# Substitutions in a minibinder against Fusicatenibacter thioredoxin

The target is thioredoxin from Fusicatenibacter.

Target sequence: MVEKILDTEIEEKVLKADHPVILDFWNQGCGPCQALGPVLEELSEEEKDIKFYSIRIDEGKEAVKRFRVMAAPTLLFIKGGTVKKKTIGFRSKESIAAVIEEQLRA

Starting binder sequence: GYEDIDMEKLYPVARVSFDRGRVVLRRSSADTLRIRFLFEGRRFRLVIRKKIEEAYLYDENGRQLMVILLDQ

Predicted structure:
Amino acid sequence: MVEKILDTEIEEKVLKADHPVILDFWNQGCGPCQALGPVLEELSEEEKDIKFYSIRIDEGKEAVKRFRVMAAPTLLFIKGGTVKKKTIGFRSKESIAAVIEEQLRA
Amino acid sequence: GYEDIDMEKLYPVARVSFDRGRVVLRRSSADTLRIRFLFEGRRFRLVIRKKIEEAYLYDENGRQLMVILLDQ
Repeated sequence: MVEKILDTEIEEKVLKADHPVILDFWNQGCGPCQALGPVLEELSEEEKDIKFYSIRIDEGKEAVKRFRVMAAPTLLFIKGGTVKKKTIGFRSKESIAAVIEEQLRA
Repeated sequence: GYEDIDMEKLYPVARVSFDRGRVVLRRSSADTLRIRFLFEGRRFRLVIRKKIEEAYLYDENGRQLMVILLDQ
């Protein structure tokens, strides 16, 4: 399950987490964001040691600034409080799984 | 499809096209700026909404690829 979070939750749930995090920045009116949602839900059921969060850009302006998010959708792959990878635009389940293996498990 | 396009390479080209990219067409109105540009031999479109400071990026078939945040 991809859990919706707010700006105020970033420090505790994302940066201080003991487990890897994938954070999805999205907004209304974004077709590729809508296409990405189901892909992330599937991965969240398979990657049980990774926590998947989403944050709506209009409601997460501080997180947008903090992580220098420039476009929607943006995925952040985070481990140990550090952003290991940032991707822009839609990515297939296979592409995201490859980033997980390269950046979050290696 | 989405996988055919390197979004990380496309993003900076799209971003610069507002000002001085390799532009095929540029049209402006009060709220909207429309740009067509080339990237790796393919045509792309930007629709810039000035008031909300967002740019919508489309491939030549009309598929939306990303929304660029202009206020960042």

Nothing here is measured in the lab: the structures are predictions, and each effect is computed from the modelled interface.

Mutant 1. E to V at position 3, in the binder's N-terminal loop, scores far below the starting design. E3 rests against target S92, whereas valine finds no lasting partner. The binder also loses the contacts of Y2 with target F90 and M7 with target I88, along with the hydrogen bond from E8 to the target I88 backbone. A branched, nonpolar residue may shift this whole segment. The starting design remains the incumbent.

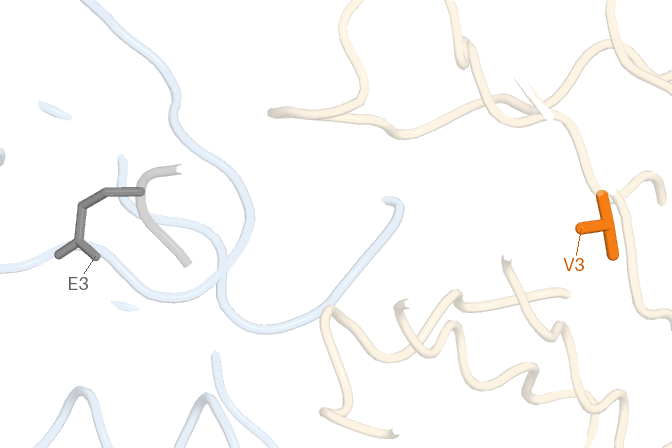
E to V at position 3, with the old binder superposed on the new pose, the old side chain gray and the new one orange; target residues, blue in close-ups, are too distant to appear. The close-ups each come from a single predicted structure, whose polar contacts are dashed; only those that persist from model to model count as bonds in the text.

Mutant 2. D to A at position 19, in helix 1, leaves the prediction essentially unchanged. Neither residue holds a contact with the target, so the carboxylate appears to contribute little to the interface. The substitution is not kept.

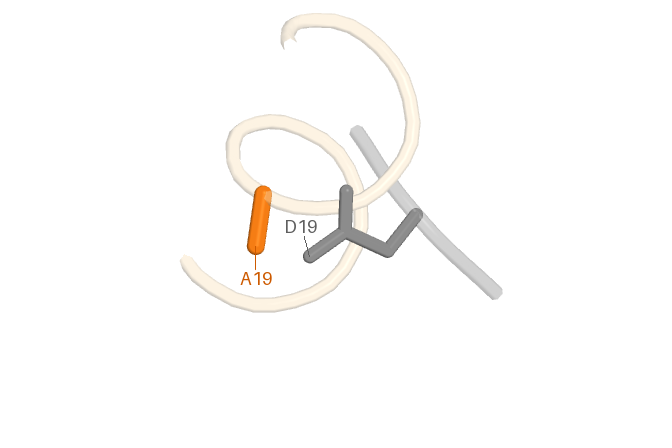
D to A at position 19, with the old binder superposed on the new pose and no target residue in range.

Mutant 3. Q to F at position 64, in the loop before strand 4, scores level with the incumbent. Glutamine hydrogen-bonds to the backbone of target G31 and lies against P32; phenylalanine cannot make that bond but packs against both residues. Binder E54 gains a hydrogen bond to target N27, while binder Q72 leaves target V64. These exchanges may cancel out, and Q64 stays.

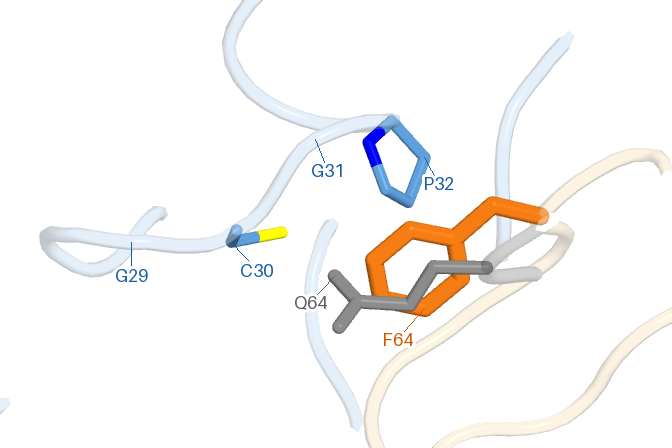
Q to F at position 64, beside target G29, C30, G31 and P32.

Mutant 4. Y to L at position 56, in strand 3, brings neither a predicted gain nor a loss. Tyrosine only grazes target G29, and the smaller leucine has no persistent contact. Binder Q72 again separates from target V64, which suggests that neither contact counts for much. The incumbent stands.

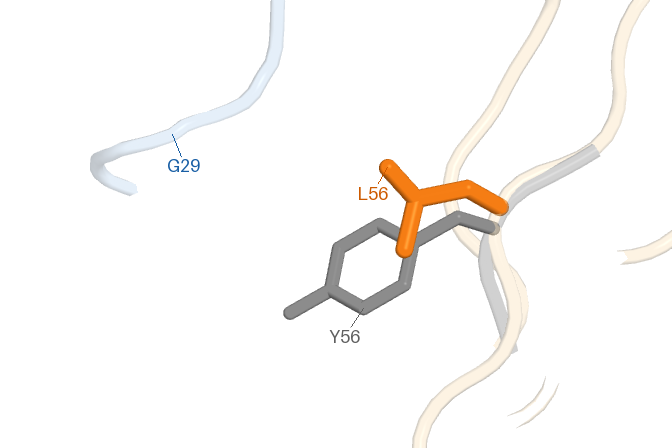
Y to L at position 56, shown with target G29.

Mutant 5. With E to L at position 54, also in strand 3, the modelled interface holds steady. Both side chains merely brush target N27, and binder Y11 loses its packing with target A71. So light a contact seems indifferent to whether position 54 is charged or nonpolar. E54 is retained.

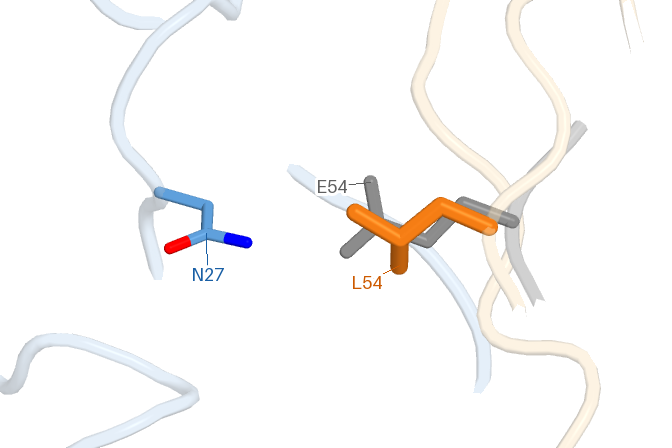
E to L at position 54, near target N27.

Mutant 6. L to N at position 65 and L to W at position 69, both in strand 4, are predicted to weaken binding sharply. Binder L65 skims target P32, G89 and F90, while asparagine packs against G89 and hydrogen-bonds to the F90 backbone. Tryptophan keeps the contacts of binder L69 with target I57, V69 and M70, adding A71, A72 and a hydrogen bond to the V69 backbone. Binder M66 and I68 gain contacts too. However, the hydrogen bonds from binder E8 to target I88 and binder Q64 to target G31 disappear, as does the packing of binder Q72. The bulky indole may force a poorer fit despite the added contacts, though either substitution could be responsible. Both are dropped.

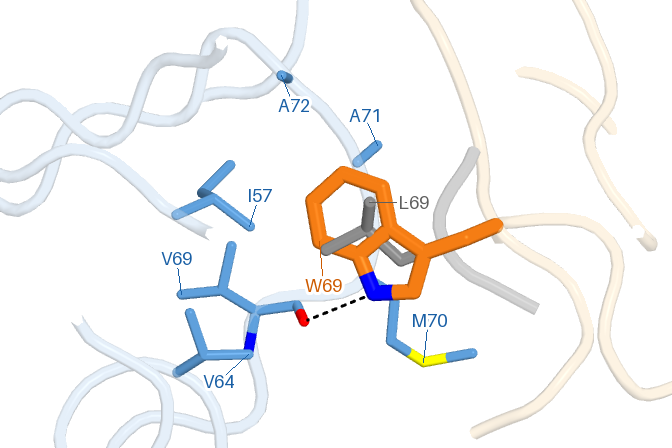
L to W at position 69, among target I57, V64, V69, M70, A71 and A72.

Mutant 7. F to I at position 18, in helix 1, scores above the incumbent. Neither side chain has a stable target contact, and the binder gives up the packing of Y11 with target A71 and Q72 with target V64. The contacts do not explain the gain; an effect on how the helix sits within the binder is one possibility. This mutant becomes the incumbent, and I18 is carried forward.

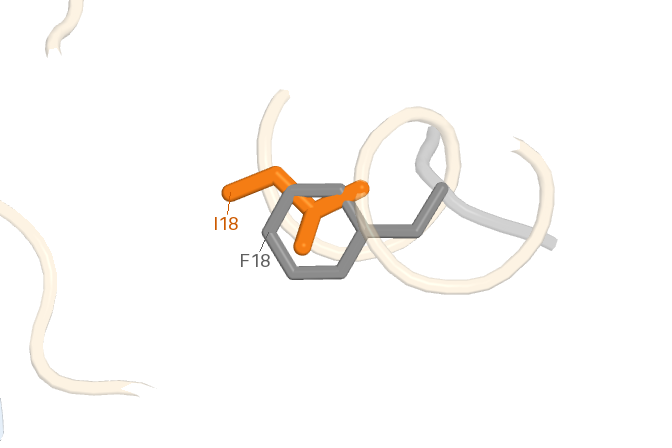
F to I at position 18, with no target residue near enough to draw.

Mutant 8. D to A at position 19, now next to I18, makes no appreciable difference to the prediction. The position still does not engage the target. Binder Y11 slips off target M70 and binder L69 off target V69, apparently at little cost. D19 stays.

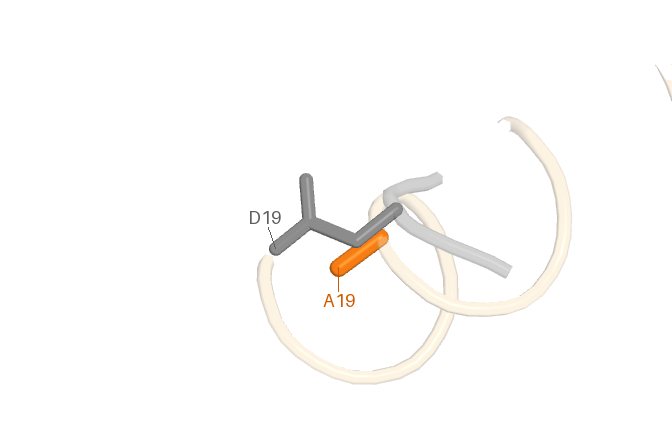
D to A at position 19, with no target residue close by.

Mutant 9. E to N at position 3 scores on a par with the incumbent. In this background, glutamate and asparagine alike make only glancing contact with target S92, so the negative charge looks dispensable. Given the result with valine, the loop may prefer a polar residue or one without branching near the backbone, although the two backgrounds differ. The substitution is not adopted.

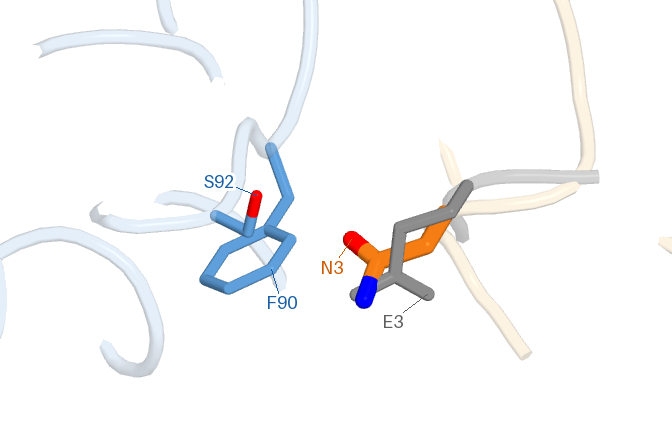
E to N at position 3, shown with target F90 and S92.

Mutant 10. Q to M at position 64 together with L to Y at position 65, at the entry to strand 4, gives a large predicted loss. In the incumbent, these residues face target G31, P32, G89 and F90. The mutant cannot be placed reliably on the target, so its contacts are unknown. Position 64 tolerates phenylalanine, and both mutants that replace L65 fare badly, which casts suspicion on position 65 without isolating it. Neither substitution is kept.

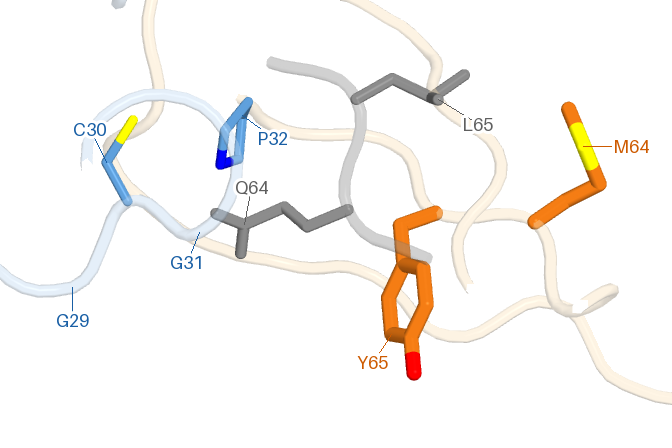
Q to M at position 64 and L to Y at position 65, overlaid on the incumbent's pose with target G29, C30, G31 and P32.

Mutant 11. E to D at position 8, in helix 1, and M to R at position 66, in strand 4, are predicted to destabilize the complex severely. Both original residues engage target I88, E8 through a hydrogen bond to its backbone and M66 through packing. The mutant's pose is too uncertain to interpret. Aspartate may be too short for the bond, and arginine would bring a charge to a hydrophobic contact, but their effects cannot be separated. The incumbent is unchanged.

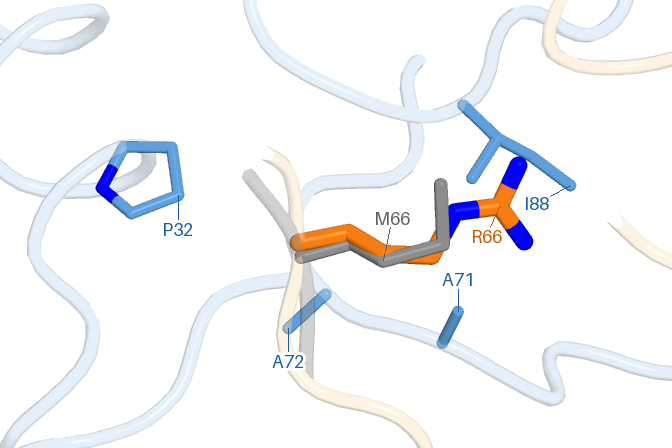
M to R at position 66, shown with target P32, A71, A72 and I88.

Mutant 12. V to L at position 67, in strand 4, is neutral in the prediction. Leucine, like valine, lies against target C30 and pairs through its backbone with target A72. Binder Q64 adds a hydrogen bond to the target G29 backbone. The site seems to have room for an extra carbon without rewarding it, and V67 remains.

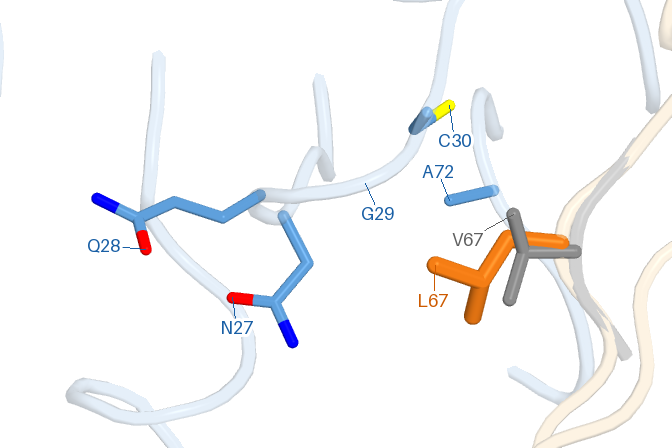
V to L at position 67, beside target N27, Q28, G29, C30 and A72.

Mutant 13. With L to A at position 69, the modelled interface deteriorates greatly. Alanine preserves the main-chain hydrogen bond to target M70 but loses all of leucine's packing against target I57, V69 and M70. As this is a lone substitution with no other contact changes, it is good evidence that filling this hydrophobic patch matters and that backbone pairing is not enough. L69 is retained.

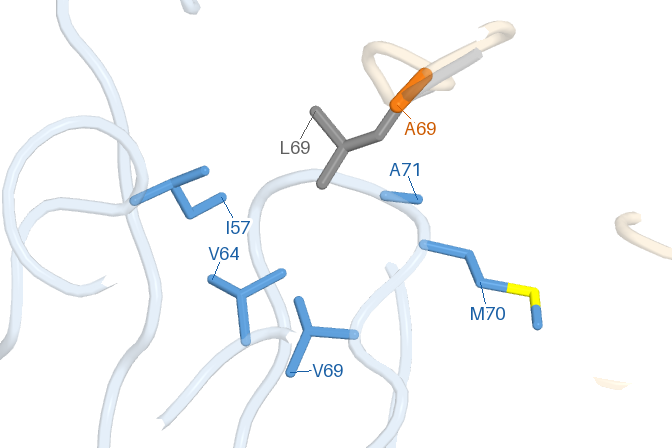
L to A at position 69, facing target I57, V64, V69, M70 and A71.

Mutant 14. I to V at position 68, in strand 4, scores about the same as the incumbent. Either residue touches target M70 and A71 only lightly, so the missing carbon probably does little at the interface. I68 stays.

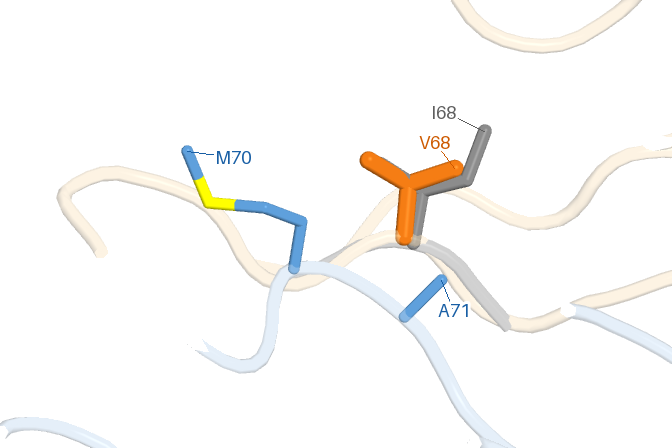
I to V at position 68, near target M70 and A71.

Mutant 15. V to D at position 13, in helix 1, and I to K at position 52, in a loop, produce a steep predicted loss. Neither position has a sustained target contact before or after, yet binder E8 loses its hydrogen bond to target I88 and binder Y11 its packing with target M70. Replacing hydrophobic residues with charged ones may disturb the binder's own fold and displace the helix. The pair is discarded.

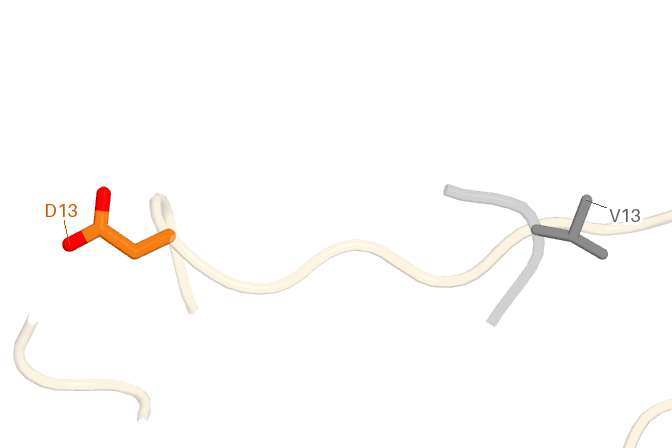
V to D at position 13, with the old binder superposed on the new pose and no target residue nearby.

Mutant 16. Y to L at position 11, in helix 1, and L to A at position 46, in strand 2, are predicted to strengthen binding. Binder Y11 packs against target M70, whereas leucine only skims M70, A71 and I88. Position 46 has no stable target contact in either form, and binder E54 gains a hydrogen bond to target N27. That bond also appears in mutant 3 without a net benefit, so it is a doubtful explanation. The smaller side chains may let the binder settle better, but neither can be credited alone. Both join I18 in the new incumbent.

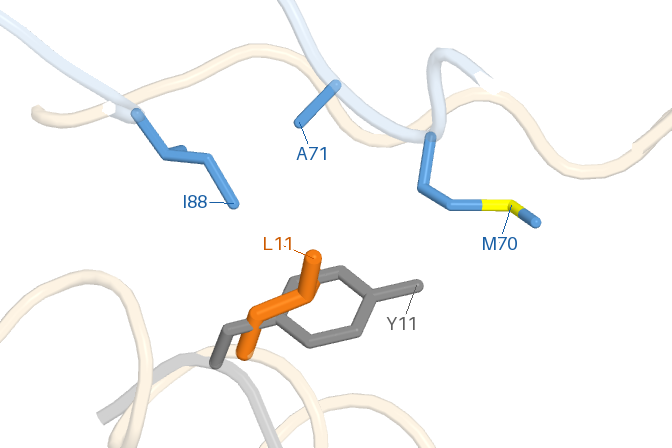
Y to L at position 11, shown with target M70, A71 and I88.

Mutant 17. M to F at position 66 with L to N at position 69, both in strand 4, scores far below the incumbent. Phenylalanine maintains the contact with target I88. Asparagine keeps target I57 and M70, including the backbone bond, but loses target V69. Binder L11 now packs against target I88, and binder E54 no longer sits near the like charge of target D58, yet these changes do not compensate. A polar amide in the hydrophobic patch is the likelier cause, in line with mutant 13, though F66 may contribute. Neither is carried forward.

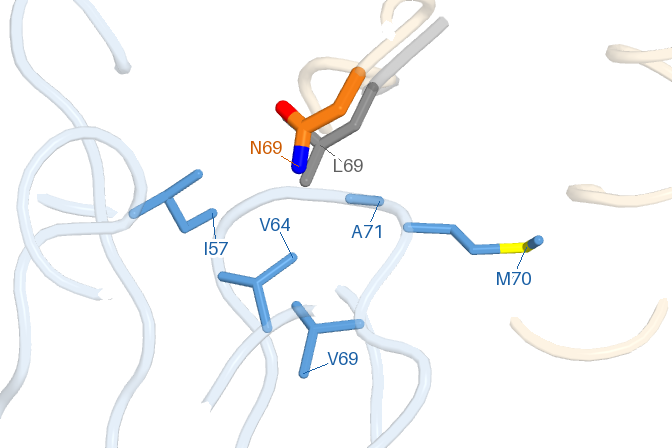
L to N at position 69, facing target I57, V64, V69, M70 and A71.

Mutant 18. M to Y at position 7, in helix 1, leaves predicted binding much as it is. Tyrosine retains methionine's contact with target I88 and extends to G89, while binder Q72 picks up target M70. The ring appears to fit, but the wider contact brings no clear advantage, and M7 stays.

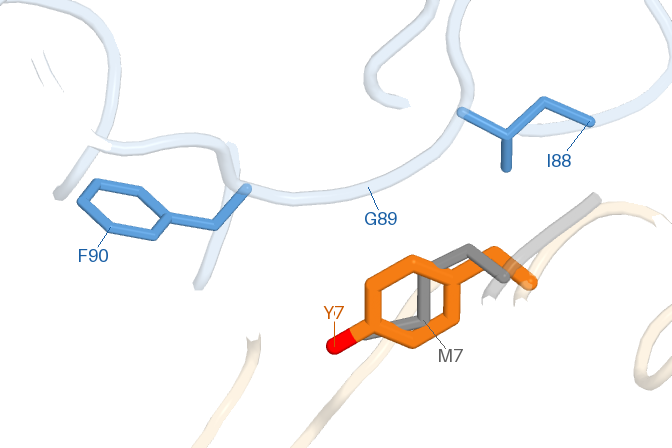
M to Y at position 7, beside target I88, G89 and F90.

The best design overall is mutant 16, which carries Y to L at position 11, F to I at position 18 and L to A at position 46. It scores far above the starting design, and its interface is predicted with confidence.

Final binder sequence: GYEDIDMEKLLPVARVSIDRGRVVLRRSSADTLRIRFLFEGRRFRAVIRKKIEEAYLYDENGRQLMVILLDQ

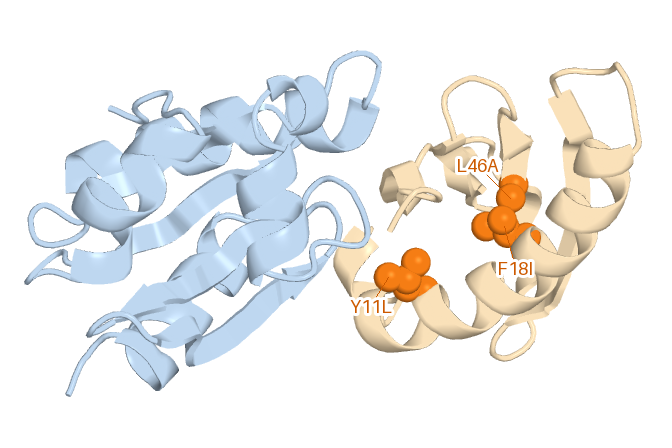
The final complex, with the target pale blue, the binder pale orange and the side chains that differ from the start as orange spheres.

Against this target, the predictions favor a binder strand that pairs with the target's M70 to A72 loop, through the backbones of binder positions 67 and 69. The clearest preference is for a medium-sized hydrophobic residue at position 69, where leucine covers target I57, V69 and M70. Alanine there is a large predicted loss, as are tryptophan and asparagine within double mutants. Position 67 accepts valine or leucine against target C30.

A second contact area centers on target I88, which binder M7 and M66 pack against while binder E8 hydrogen-bonds to its backbone. Methionine or tyrosine serves at position 7. Glutamate at 8 and a nonpolar residue at 66 are the safer choices, although neither position is changed alone; every mutant seen to lose the E8 bond scores far lower. At the edges, binder position 64 takes glutamine or phenylalanine against target G31 and P32, and positions 54, 56 and 68 tolerate the substitutions tried. The final model also has a salt bridge from binder D71 to target K61, whose value is untested.

The predicted gains come with smaller nonpolar residues at binder position 18 and at 11 and 46 together, all with little or no target contact in the final model. The predictions argue against valine at position 3, against charges at 13 and 52 together and, more tentatively, against replacing L65. They favor preserving the fit of binder L69 and the contacts around target I88 over simply adding more contacts.